The surface this binder covers is a sheet of beta strands on the maturation protein of a Leviviricetes phage. Arginines and lysines are interspersed there with acidic, polar and hydrophobic side chains, and loops border the strands.

The target sequence: MALADPAVVTINAVAKNLVRVRQDGYSSEYILTESTQEFRFNVRNTTYVDKKRGGAIINRHNVEIINNVFPVAPSTVGIRRKAYVVIENQQGDTLADPVNVALGLLAYLTASSGANITKMLNSES

The starting design, a 64-residue minibinder with two helices: SSDEEIKEFEEYNRIWNKLDEKQDKLEEKVRANGGYMSEEYYKAYDKIWAEFDKEMQELDDKYA

Here is the predicted structure of the unmutated complex.
Amino acid sequence: MALADPAVVTINAVAKNLVRVRQDGYSSEYILTESTQEFRFNVRNTTYVDKKRGGAIINRHNVEIINNVFPVAPSTVGIRRKAYVVIENQQGDTLADPVNVALGLLAYLTASSGANITKMLNSES
Amino acid sequence: SSDEEIKEFEEYNRIWNKLDEKQDKLEEKVRANGGYMSEEYYKAYDKIWAEFDKEMQELDDKYA
């Protein structure tokens, strides 16, 4: 089951509709190009072996958004903004449990209009 | 140990930084070429991610 196309990511109260440009069984790529910037949204599902846990197979889910602000002449340098989430779950585990852990983290980050995100960007911990 | 935890975190950051540097460079190349996402672009993007996955597995194995 694929994620929706377009992928709608709301940034500063503006819905950005990113169109899927590639999909395979493990990944998808979405892009929105505007006159002064672009947004890229990448989803990738991979696996690895956790040797500390008896060779358990771990699913790793990378979800990222990239905002590239194009240079304004005479500058040749733009601004790159990136945020990503990595969620891991063990194959064979009860899916609801890692879902609830991920929800807890995201709720913490988005609480109080993103106050904790702002603190992190000011290098607070 | 705390020394190993610091070293593991530093290697983790290096792997992420390398991924981002290669993504950024590839994206600039596409933009400089009119925005065309060729087959070579997609192969390069897949290679960048494959290298990231491999390095992360090696890191996990090293500090297991």

Every structure here is a model, and every verdict on binding is a prediction drawn from it, with nothing measured. Each variant is made from, and compared with, the best design so far, called the parent sequence.

## Variant 1: D53->G and D60->L

Two aspartates in the binder's second helix are replaced. Their contacts are unknown, since the starting design cannot be placed reliably on the target. The predicted effect is negative. Placement stays uncertain, leaving no contacts to explain why.

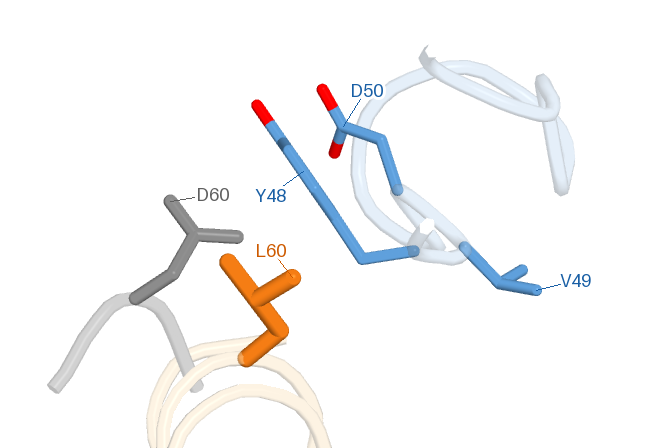
D60->L near target Y48, V49 and D50, with the old side chain gray, the new one orange and target residues blue. Dashes in these pictures mark polar contacts in a single prediction; a bond that most other predictions lack is treated as absent in the text.

## Variant 2: R31->Q and D53->L

Each binder helix loses a charged residue with no known partner. The pair comes out behind in the prediction, again without a dependable structure to interpret.

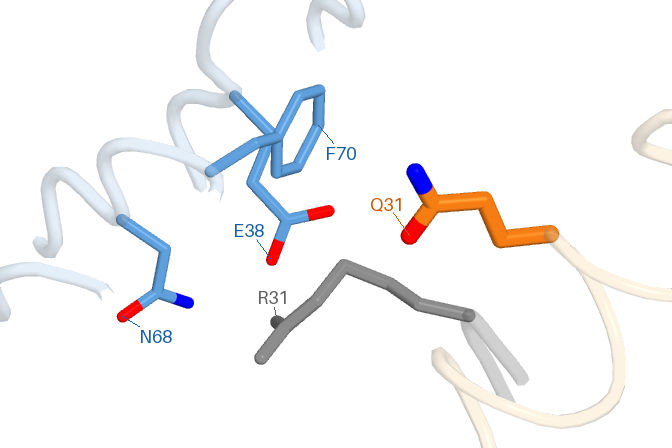
R31->Q near target E38, N68 and F70.

## Variant 3: Q23->M

Methionine replaces a first-helix glutamine whose contacts are also unknown. The edit is computed to be unfavorable, and the binder's position remains unresolved.

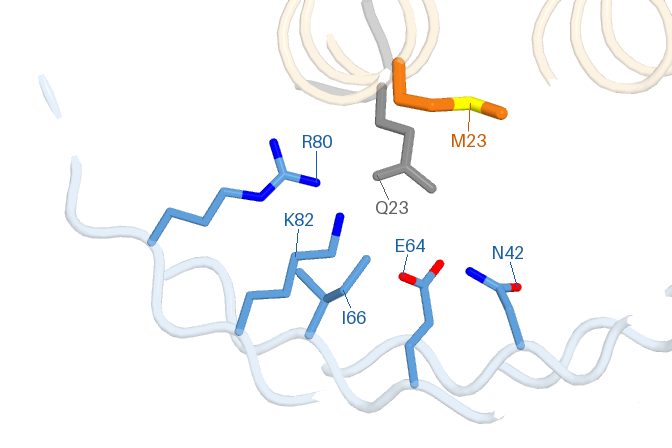
Q23->M near target E64, R80 and K82.

## Variant 4: D60->N

Binder D60, still without an assigned partner, becomes its neutral amide. This is expected to help, and the variant becomes the parent sequence. The binder now has a credible placement, with N60 hydrogen bonding to target D50 and the backbone of target K51. An amide probably suits that acidic neighbor better than another negative charge does.

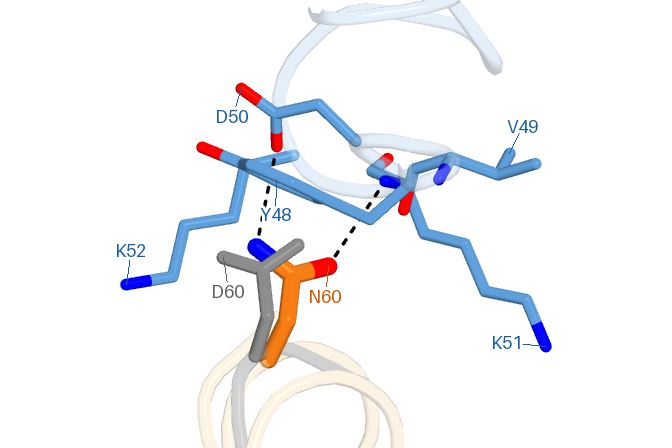
D60->N beside target D50, K51 and K52.

## Variant 5: Y42->F

In the second helix, binder Y42 rests against target R22 and hydrogen bonds to the backbone of target V21. Removing its hydroxyl is predicted to be beneficial, so F42 is kept. The ring still lies against R22, suggesting that packing matters more here than the lost hydrogen bond.

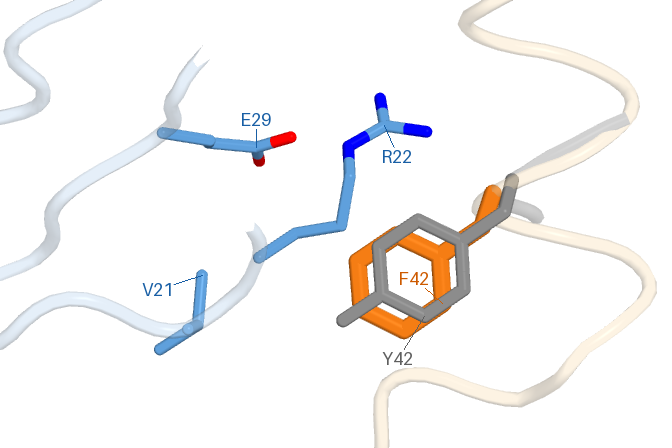
Y42->F beside target V21, R22 and E29.

## Variant 6: S38->T

Binder S38, in the loop between the helices, makes no lasting target contact. Threonine is predicted to be neutral, and the parent sequence stands. T38 finds no partner either, and binder Y41 loses its packing against target E29 at no apparent cost.

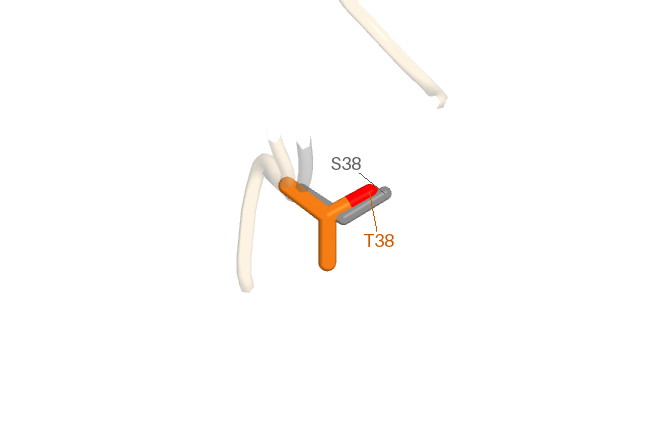
S38->T, with no target residue near enough to draw.

## Variant 7: D46->P

Binder D46 forms a salt bridge with target R22 while sitting near the like charge of target D24. Proline comes out far behind in the prediction, and the binder can no longer be placed reliably. Besides removing the charge, proline may distort the second helix.

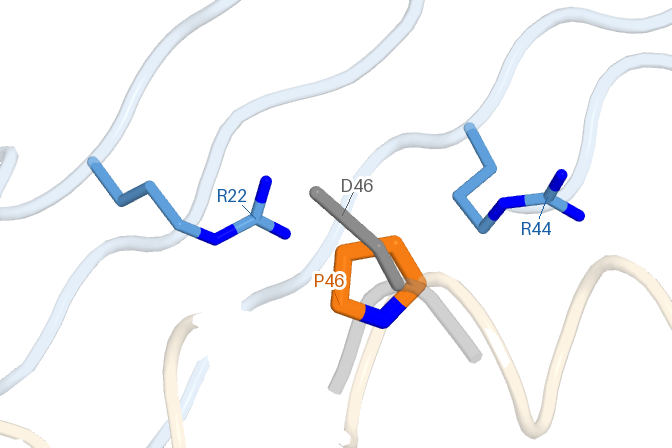
D46->P near target R22 and R44.

## Variant 8: N60->D

Binder N60, which hydrogen bonds to target D50 and the K51 backbone, reverts to aspartate. The reversal is expected to hurt. Both bonds disappear and two acids become neighbors, supporting the idea that target D50 repels a negative charge here.

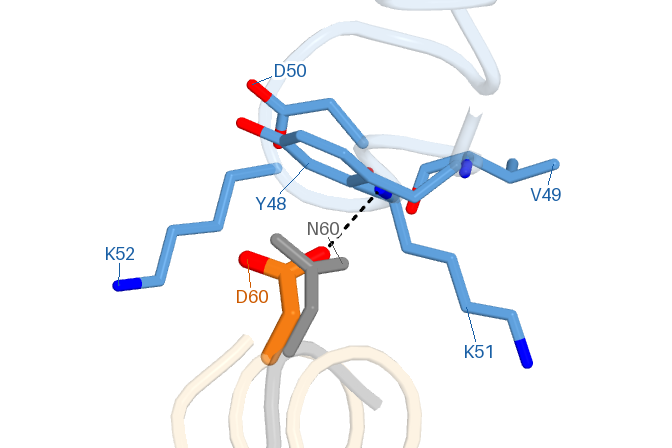
N60->D beside target D50, K51 and K52.

## Variant 9: D20->Q

This edit neutralizes a first-helix aspartate that forms salt bridges with target R80 and K82. The predicted effect is strongly negative. No trustworthy placement remains, which suggests that this acid helps anchor the helix on the basic patch.

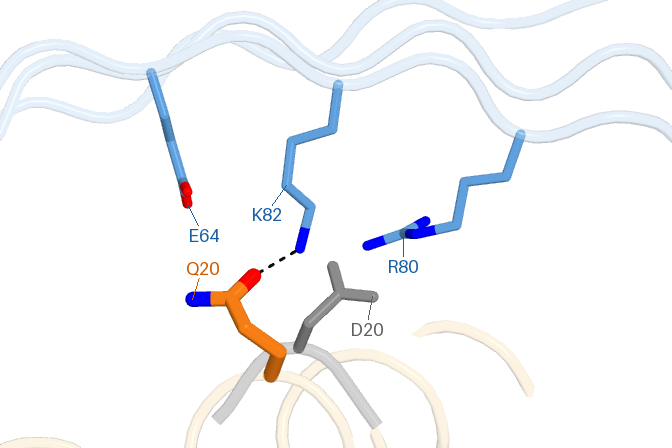
D20->Q near target E64, R80 and K82.

## Variant 10: Q23->E and V30->Q

Along the first helix, binder Q23 hydrogen bonds to target E64 and K82, while binder V30 only grazes target R40. Together the edits are computed to be favorable, and both enter the parent sequence.

E23 forms salt bridges with target R80 and K82, plausibly outweighing repulsion from target E64, and Q30 hydrogen bonds to target R40. Either edit, or both, could supply the gain.

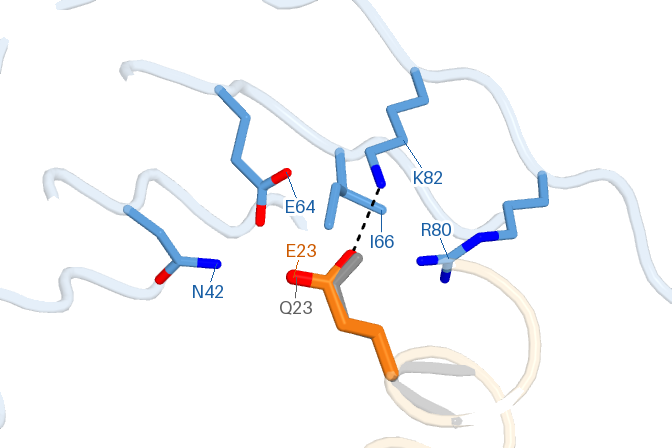
Q23->E among target E64, R80 and K82.

## Variant 11: Y45->D and W49->E

Acids replace two second-helix aromatics: Y45, which lies against target E29 and N42, and W49, which covers target R44 and N62. The combination is predicted to be highly deleterious.

E49 gains a salt bridge with target R44, but D45 faces the like charge of target E29, and binder E23 loses its bridge to target R80. Repulsion and lost aromatic surface may both contribute.

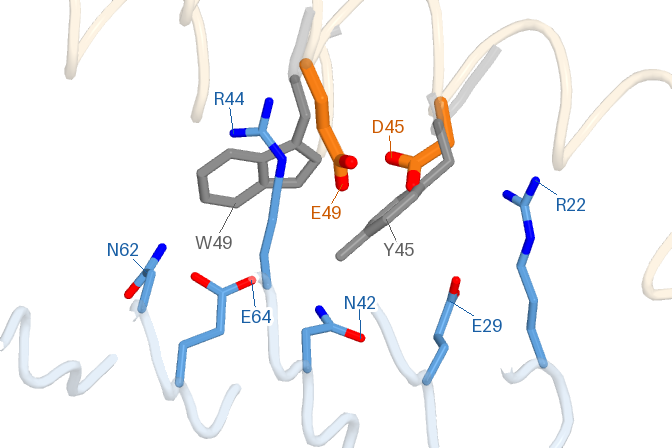
Y45->D and W49->E near target E29, N42, R44 and N62.

## Variant 12: L19->F and M37->F

Binder L19, in the first helix, has no steady partner, while M37 in the binder's loop touches target V21. The two phenylalanines come out ahead in the prediction and are carried forward.

F19 still makes no lasting contact, but F37 reaches both target V21 and I31. Elsewhere, binder E23 and Y45 gain polar contacts with target R44, while binder D20 loses its bridge to target R80. Fuller hydrophobic coverage is a plausible reason, though neither edit is tested alone.

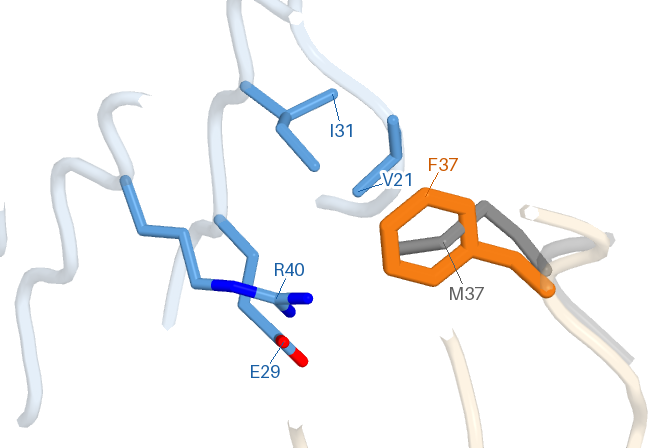
M37->F beside target V21 and I31.

## Variant 13: E23->T

Binder E23 now pairs with target R44, R80 and K82, close to target E64. Threonine is expected to hurt considerably. It merely brushes R80, and is probably ill suited to this basic cluster because it is short and uncharged.

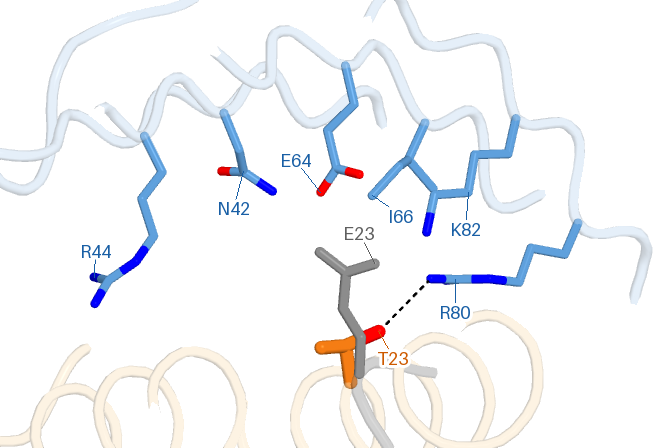
E23->T among target R44, E64, R80 and K82.

## Variant 14: E8->I and R31->K

Both edits fall in the first helix. Binder E8 forms a salt bridge with target K52. Binder R31 bridges to target E38 and leans on target F70, near the like charge of target R40. The variant is computed to be strongly unfavorable.

I8 has no steady contact, K31 keeps the salt bridge without the packing, and binder N60 loses its hydrogen bonds. The cost may arise at either end of the helix.

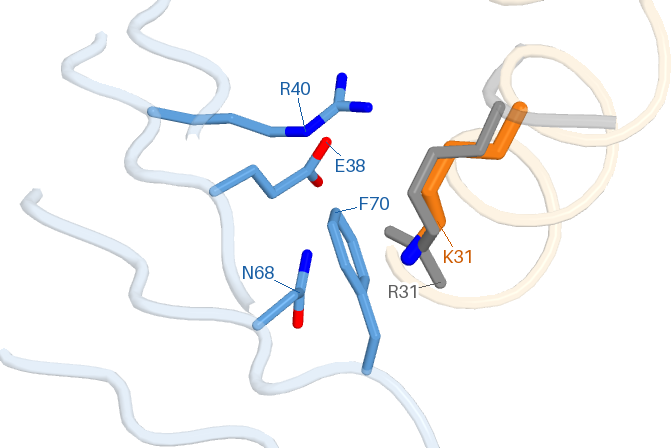
R31->K near target E38, R40 and F70.

## Variant 15: E27->Y and W49->Y

In the first helix, binder E27 bridges to target R80, hydrogen bonds to target N68 and rests on target R40, with target E38 nearby. Binder W49 lies against target R44. With tyrosine at both positions, the predicted effect is sharply negative. The binder's placement becomes uncertain, so blaming the lost charge or the smaller ring at position 49 would be a guess.

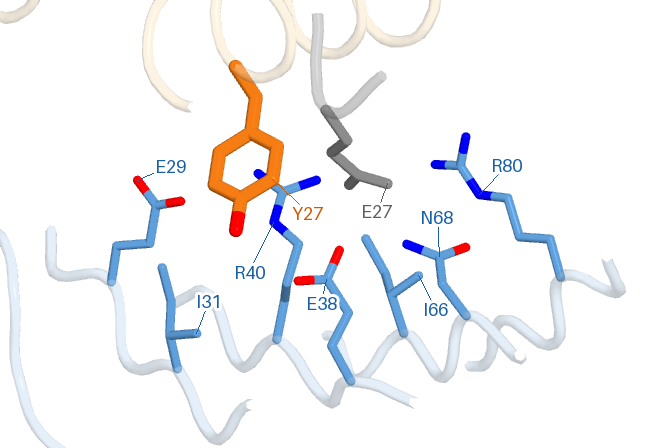
E27->Y near target E38, R40, N68 and R80.

## Variant 16: F42->S

Serine replaces the binder ring that spans target V21, R22 and E29. This edit comes out behind in the prediction. S42 reaches only R22, consistent with a site that prefers a broad nonpolar side chain.

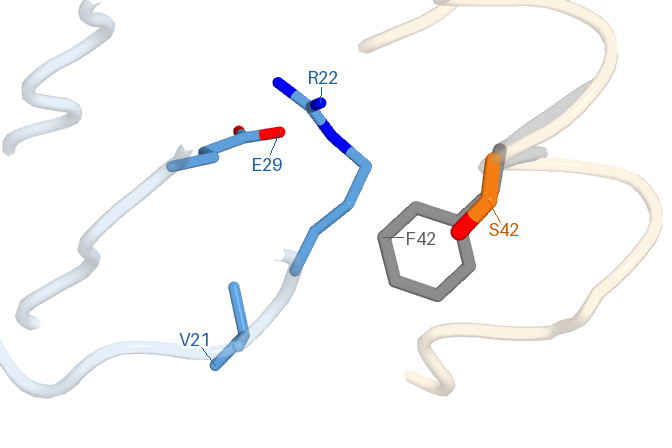
F42->S beside target V21, R22 and E29.

## What this target wants

The best design is variant 12, which comes out far ahead of the start in the prediction and has a confidently modeled interface. It carries L19->F, Q23->E, V30->Q, M37->F, Y42->F and D60->N.

Its sequence: SSDEEIKEFEEYNRIWNKFDEKEDKLEEKQRANGGYFSEEYFKAYDKIWAEFDKEMQELNDKYA

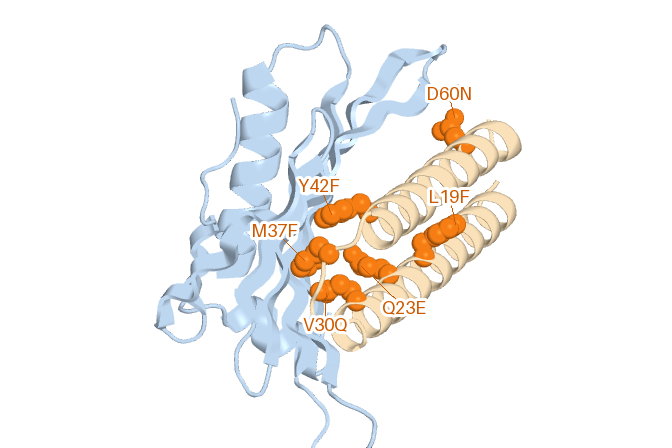
The final complex, with the target pale blue, the binder pale orange and side chains that differ from the start as orange spheres.

The predictions favor an acidic face on the binder's first helix, with D20, E23, D24 and E27 meeting the basic cluster of target R44, R80 and K82. Single edits support D20 and E23 most directly. Beside target D50, they instead favor a neutral hydrogen-bonding amide at binder position 60.

They also favor phenylalanine at binder position 42, over target V21 and R22. Binder F37 on target V21 and I31, and binder Y45 and W49 along target R44, extend the aromatic packing, though their support comes from paired edits. The same caution applies to binder E8, Q30 and R31, which meet target K52, R40 and E38, respectively.

The models argue against neutralizing binder D20 or E23, shrinking F42 to serine, trading Y45 and W49 together for acids, or putting proline in place of D46, the second helix's salt bridge to target R22.